The target is the thiamine biosynthesis protein ThiS from Synechococcaceae.

Target sequence: MSTPVTIQVNGQAVAVSPGQMLTTCLERLGYDLRLVALEFNGAILHRQHWRHTRIREGDVLEVVTIVGGGHLP

Starting sequence of the 75-residue minibinder: SGPSLALQAPDGEIVIIPINVEDEEGLLEIKEYSKKDRERIYRIVKSLAENAKNEGDERMYQILKDALKFLKSLQ

A model of the two together, with the target as the first chain:
């Protein structure tokens, strides 16, 4: 059994399997990947690179989500 | 208020980016951010727009393009 690693997602500590795919991590956290942008360790990580990125101990994810568009209430 | 893009930032704060300059309330809110923060917001919205374009989501792409046009006009 691999030892879980701890990452930060929007300032919250999250335990994940070592080497978990970034996309799996985001989906398990409830994000709709169509609606989010990601800053990964301080830099924008464009969505085309997500499928090739694995999570490591101490990674810092800052997720920005579209929550509305067009005419807002 | 008028047409806008709403983002939830990592700290949970809602960022409103007006798509139409007639929305004076939205315009005032975005002007309260520093130039550095507006540039970060611009890069984030640009990344979202590229994603929408690549996914073929034309409605979302147009909303994001309008937000980018507004943000660029503030520079």
């Amino acid at each position: 059994m691999s030892t879980p690693v701890t990452i930060q997602v929007n300032g919250q500590a999250v335990a994940v399997s070592p080497g978990q795919m970034l996309t799996t991590c985001l989906e398990r956290l409830g994000y709709d990947l169509r609606l989010v942008a990601l800053e990964f360790n301080g830099a924008i990580l464009h969505r085309q690179h997500w499928r090739h990125t694995r999570i490591r101990e101490g990674d810092v994810l800052e997720v920005v989500t579209i929550v509305g568009g067009g005419h807002l209430p | 208020s008028g047409p806008s893009l709403a983002l939830q930032a990592p700290d949970g704060e809602i960022v409103i980016i007006p798509i139409n300059v007639e929305d004076e309330e939205g315009l005032l809110e975005i002007k309260e951010y520093s130039k550095k923060d507006r540039e970060r917001i611009y890069r984030i919205v640009k990344s979202l727009a590229e994603n929408a374009k690549n996914e073929g989501d034309e409605r979302m792409y147009q909303i994001l393009k309008d937000a980018l046009k507004f943000l660029k006009s503030l520079q």

All structures and effects on binding described here are computed predictions, untested by experiment.

## Candidate 1: Lysine at position 63

Lysine in place of Ile63 is predicted to render the binder far less potent at binding the target. In helix 3, the isoleucine rests against target Gly69. Lysine keeps that contact and adds a hydrogen bond to the glycine backbone, which may not repay the cost of confining a charged group. Elsewhere, binder Gln8 meets target Val67, while binder Pro3 and Ser4 lose contact with target His71 and Leu72. The starting design remains the parent sequence.

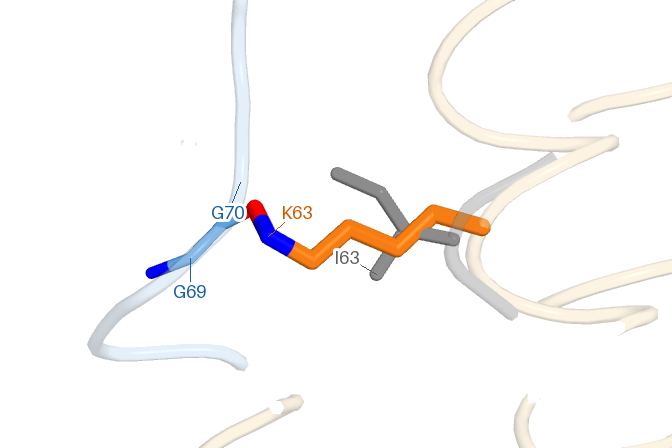
Lysine (new side chain, orange) in place of Ile63 (old side chain, gray), with target Gly69 and Gly70 in blue. Dashes in these pictures mark polar contacts in a single prediction; a bond that most other predictions lack is treated as absent in the text.

## Candidate 2: Isoleucine at position 40

The model suggests that isoleucine in place of Arg40 leaves affinity for the target far lower than before. From helix 2, the arginine lies against target Glu39 and forms salt bridges with both Glu39 and Glu62. Isoleucine is shorter and uncharged, and it makes no lasting contact, so the missing ion pairs probably explain the decline. Binder Gln8 again gains target Val67, and binder Ser4 loses target Leu72. Arginine is retained.

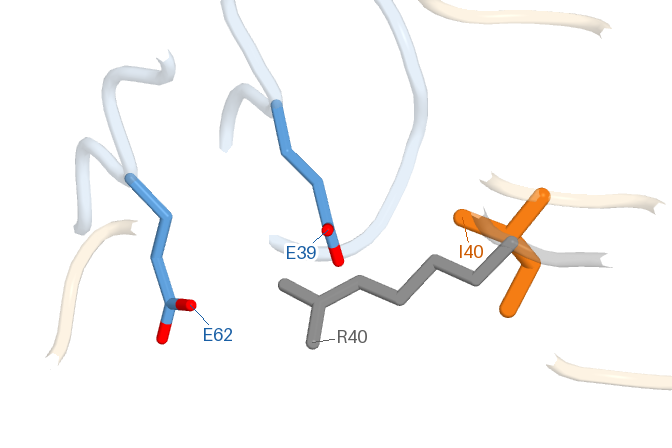
Isoleucine in place of Arg40, with target Glu39 and Glu62.

## Candidate 3: Lysine at position 43

Introduced into this binder, lysine in place of Arg43 is a neutral change for predicted binding. This helix 2 arginine only grazes target Ile44. Lysine preserves the charge but has no consistent partner, and binder Pro3 loses contact with target His71. Unlike Arg40, this arginine appears to contribute little, and the parent sequence stands.

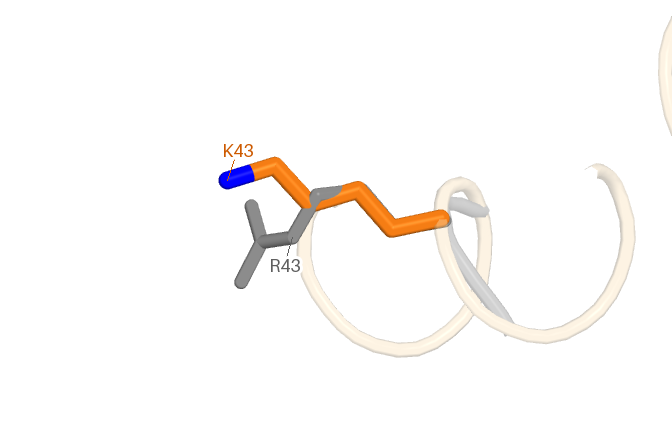
Lysine in place of Arg43, with no target residue near enough to show.

## Candidate 4: Methionine at position 9

If methionine is introduced in place of Ala9, binding to the target is expected to improve. The small alanine on strand 1 scarcely reaches target Val63, whereas methionine packs against target Val64. Its long, flexible side chain plausibly covers more of this nonpolar surface. Binder Leu5 also gains contact with target Ile66, although binder Pro3 and Ser4 lose target His71 and Leu72. This candidate becomes the parent sequence.

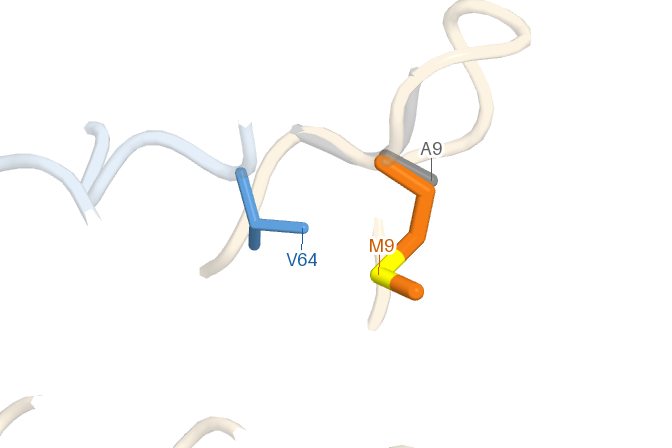
Methionine in place of Ala9, with target Val64.

## Candidate 5: Tryptophan at position 48

Should tryptophan be adopted in place of Leu48, the target is predicted to be held much more weakly. The helix 2 leucine sits against target Val36, Ala37 and Ile66. Tryptophan also reaches target Leu35, Val64 and Thr65 and hydrogen-bonds to the Val36 backbone. However, binder Glu55 and Met60 lose their packing against target Arg47 and Ile66, which suggests that the bulky ring props the surfaces apart. Leucine stays.

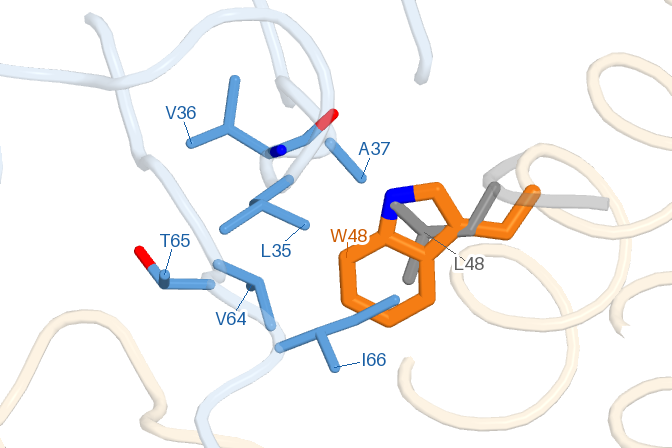
Tryptophan in place of Leu48, with target Leu35 to Ala37 and Val64 to Ile66.

## Candidate 6: Leucine at position 9

Leucine in place of Met9 renders the binder less potent in its computed binding. Both side chains extend from strand 1 to target Val64, so the contacts alone do not explain the difference. Unbranched methionine may adapt to this surface more readily than branched leucine. The parent sequence keeps Met9.

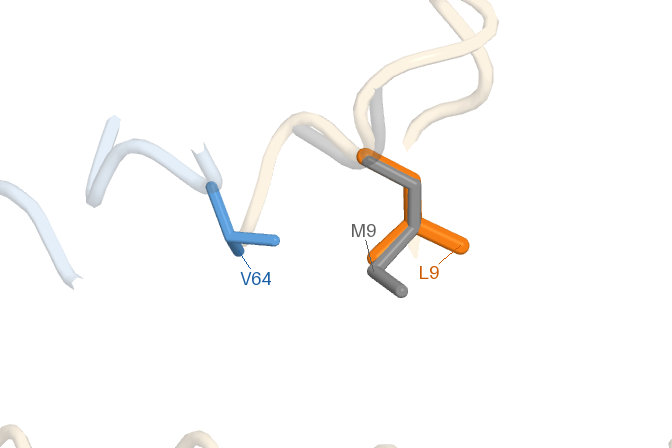
Leucine in place of Met9, with target Val64.

## Candidate 7: Tryptophan at position 2

The model suggests that tryptophan in place of Gly2 leaves affinity about where it was. The glycine, in the binder's N-terminal loop, brushes target His71, and tryptophan finds no stable contact. A large ring presumably offers little without a surface to settle on. The mutation is set aside.

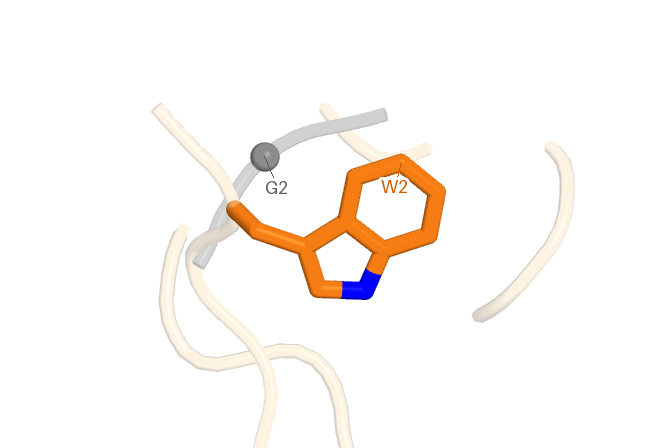
Tryptophan in place of Gly2, with no target residue near enough to show.

## Candidate 8: Leucine at position 19

Introduced into this binder, leucine in place of Ile19 is a predicted improvement for binding. The isoleucine lies in a loop and has no regular contact with the target, while leucine just reaches target Gly70. So faint a contact hardly accounts for the gain. Moving the side-chain branch farther from the backbone may let the loop sit more comfortably. Leu19 joins Met9 in the parent sequence.

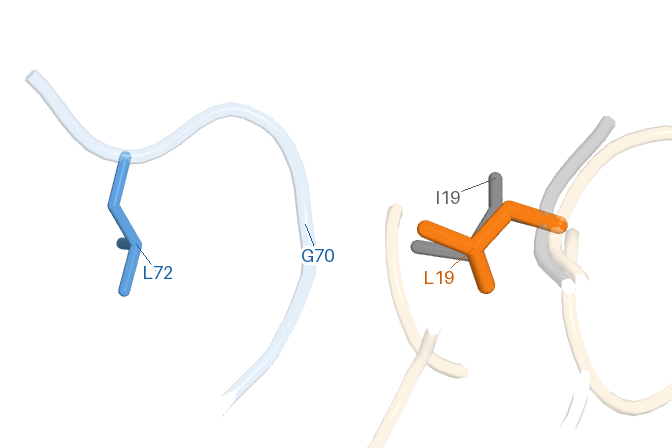
Leucine in place of Ile19, with target Gly70 and Leu72.

## Candidate 9: Leucine at position 54

If leucine is introduced in place of Asn54, modeled binding stays about the same. Either residue on helix 2 only skims target Gln48. Binder Ser47 loses its contact with target Ile44 and its hydrogen bond to target His46, and binder Asn51 loses its bond to the target Arg47 backbone. These losses apparently cost little overall. The parent sequence is unchanged.

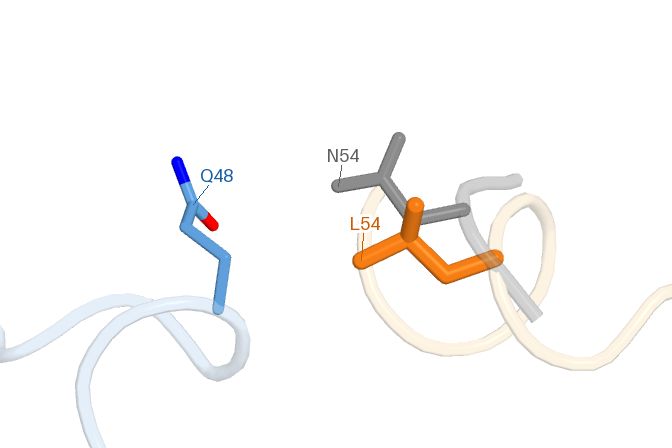
Leucine in place of Asn54, with target Gln48.

## Candidate 10: Valine at position 47

Should valine be adopted in place of Ser47, the target is expected to be held about equally tightly. This helix 2 serine touches target Ile44 and hydrogen-bonds to target His46. Valine keeps the packing but has no hydroxyl for the bond, and binder Asn51 also loses its bond to the target Arg47 backbone. Such bonds may be worth little when water can replace them. Serine is kept.

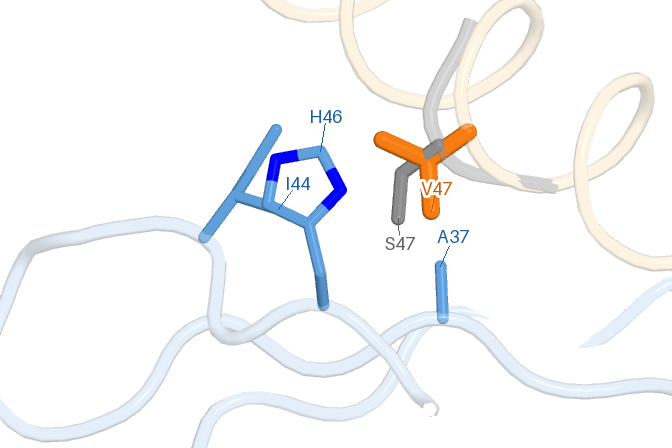
Valine in place of Ser47, with target Ala37, Ile44 and His46.

## Candidate 11: Aspartate at position 54

Aspartate in place of Asn54 is predicted to render the binder neither more nor less potent. The marginal contact with target Gln48 disappears, while binder Glu50 gains a hydrogen bond to target His46. Since amide, nonpolar and acidic side chains fare alike, position 54 seems peripheral. The mutation is not carried forward.

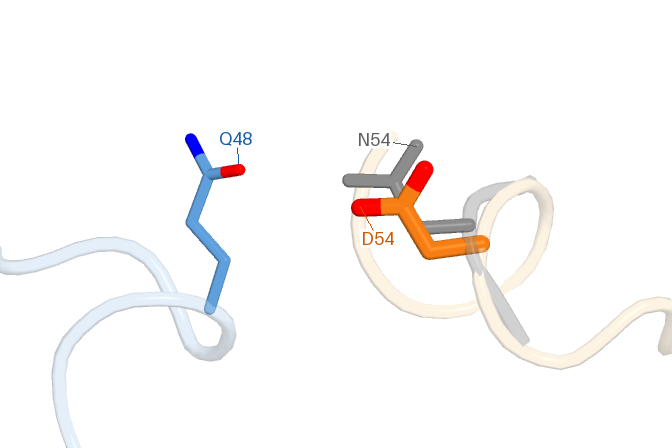
Aspartate in place of Asn54, with target Gln48.

## Candidate 12: Tyrosine at position 2

The model suggests that tyrosine in place of Gly2 leaves affinity essentially unchanged. In the current parent sequence the glycine has no persistent target contact, and tyrosine only brushes target His71. The hydrogen bond from binder Glu50 to target His46 appears again, without evident benefit. Neither aromatic residue seems to anchor this loop, and glycine remains.

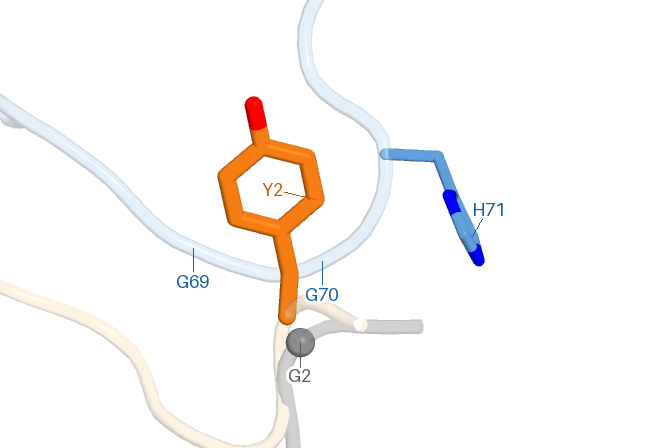
Tyrosine in place of Gly2, with target Gly69, Gly70 and His71.

## Candidate 13: Aspartate at position 55

Introduced into this binder, aspartate in place of Glu55 is an improvement for computed binding. This helix 2 glutamate pairs with target Arg47 in the starting design but hardly touches it in the current parent sequence. Aspartate forms the salt bridge, perhaps because its shorter side chain positions the charge better and has less flexibility to lose.

Binder Leu64 also gains packing against target Ile66, while binder Ser47 loses target Ile44. Binder Asn51 now hydrogen-bonds to target Arg47 through its own backbone, giving up its bond to the arginine's backbone. Asp55 enters the parent sequence.

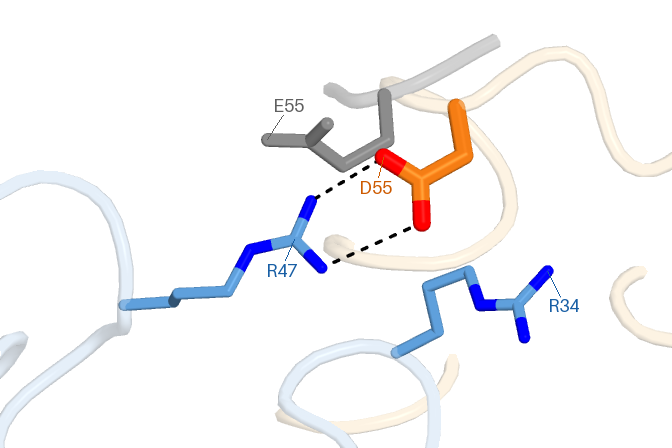
Aspartate in place of Glu55, with target Arg34 and Arg47.

## Candidate 14: Valine at position 5

If valine is introduced in place of Leu5, binding is predicted to stay about the same. The strand 1 leucine packs against target Ile66, whereas the shorter valine lightly touches target Ile66, Gly68 and Gly69. Binder Ala6 also loses its packing against target Val67. Valine's preference for strands may offset these losses. Leucine is retained.

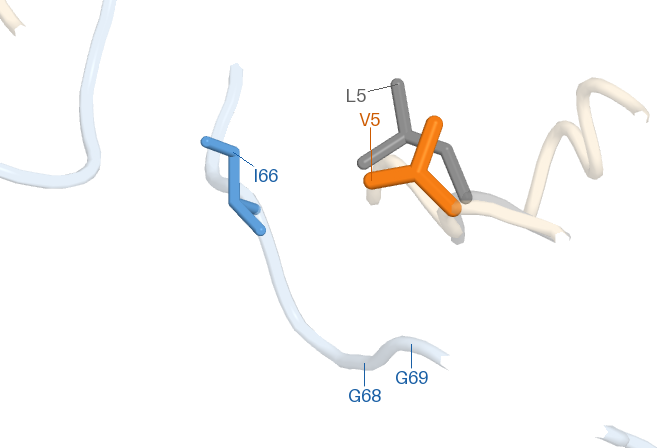
Valine in place of Leu5, with target Ile66, Gly68 and Gly69.

## Candidate 15: Aspartate at position 47

Should aspartate be adopted in place of Ser47, the model has the target held about as tightly as before. Aspartate preserves the hydrogen bond to target His46 and adds packing against target Ile44 and His46, while binder Pro3 regains target His71. With serine, valine and aspartate performing similarly, this position appears permissive. The parent sequence stands.

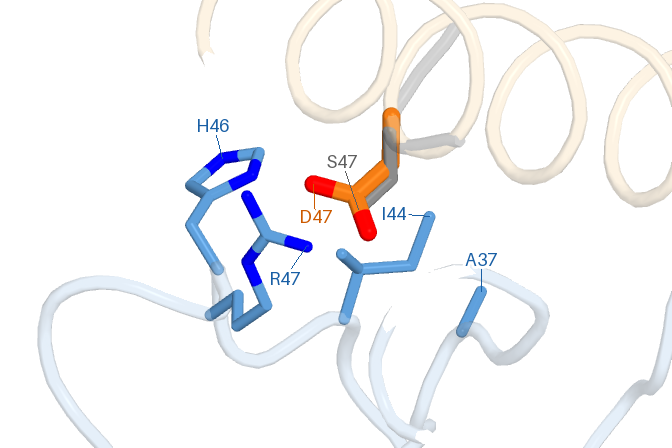
Aspartate in place of Ser47, with target Ala37, Ile44, His46 and Arg47.

## Candidate 16: Asparagine at position 10

Asparagine in place of Pro10 is expected to leave the binder about as potent as before. The proline, in the loop after strand 1, contacts target Asn10, Glu62 and Val64. Asparagine keeps the polar neighbors but loses the valine, and binder Pro3 gains target His71. The proline ring thus seems dispensable, but the mutation brings no advantage and is not kept.

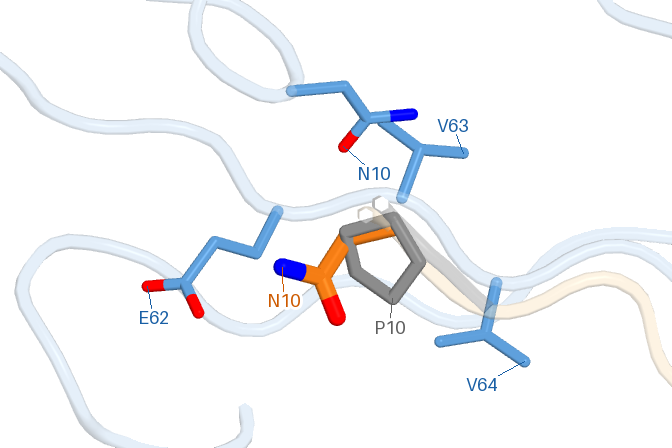
Asparagine in place of binder Pro10, with target Asn10, Glu62, Val63 and Val64.

## Candidate 17: Tyrosine at position 48

The model suggests that tyrosine in place of Leu48 leaves affinity far lower than before. Tyrosine retains leucine's contacts with target Val36, Ala37 and Ile66, adds Leu35, and hydrogen-bonds to the target backbone at Leu35, Ala37, Val64 and Ile66. Yet binder Met60 and Leu64 both lose contact with target Ile66. As with tryptophan, a large aromatic side chain appears to gain its own contacts at the expense of the surrounding packing. Leucine is kept.

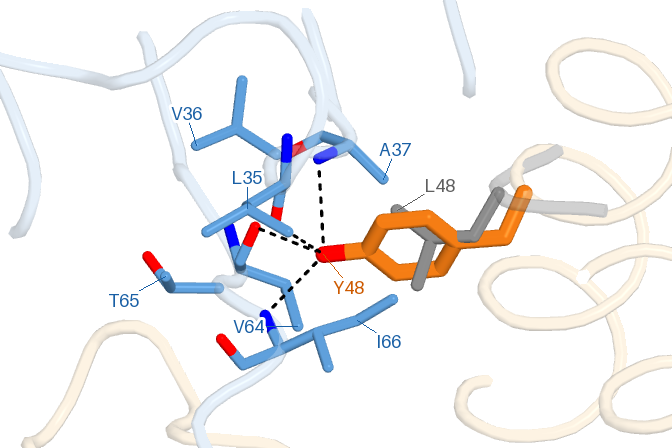
Tyrosine in place of Leu48, with target Leu35 to Ala37 and Val64 to Ile66.

## What the predictions favor

The best design is candidate 13, which combines Met9, Leu19 and Asp55 and is predicted to bind far better than the starting design.

Final sequence: SGPSLALQMPDGEIVIIPLNVEDEEGLLEIKEYSKKDRERIYRIVKSLAENAKNDGDERMYQILKDALKFLKSLQ

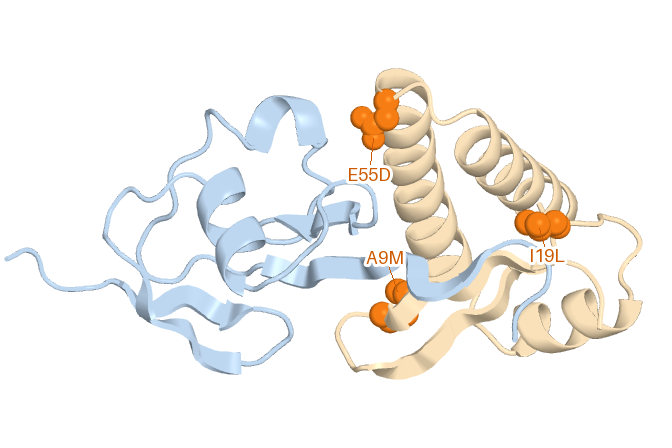
The final complex, with the target in pale blue, the binder in pale orange and the mutated side chains as orange spheres.

The predictions favor a binder strand that pairs with the target backbone, with binder Ser4, Ala6 and Gln8 hydrogen-bonding along the stretch from target Thr65 to Gly70. Nonpolar side chains cover the adjoining surface: binder Leu7, Met9 and Ile44 meet target Val64, while binder Leu5, Leu7, Leu48, Met60 and Leu64 gather around target Ile66. Methionine is preferred to alanine or leucine at position 9, and leucine to isoleucine at loop position 19.

Complementary charges flank this core. The models favor arginine at binder position 40, facing target Glu39 and Glu62, and aspartate at position 55, facing target Arg47. Binder positions 2, 5, 10, 43, 47 and 54 tolerate the mutations tried but gain nothing clear from them. The predictions weigh most heavily against a large aromatic residue in place of Leu48, a nonpolar residue such as isoleucine in place of Arg40, and lysine in place of Ile63.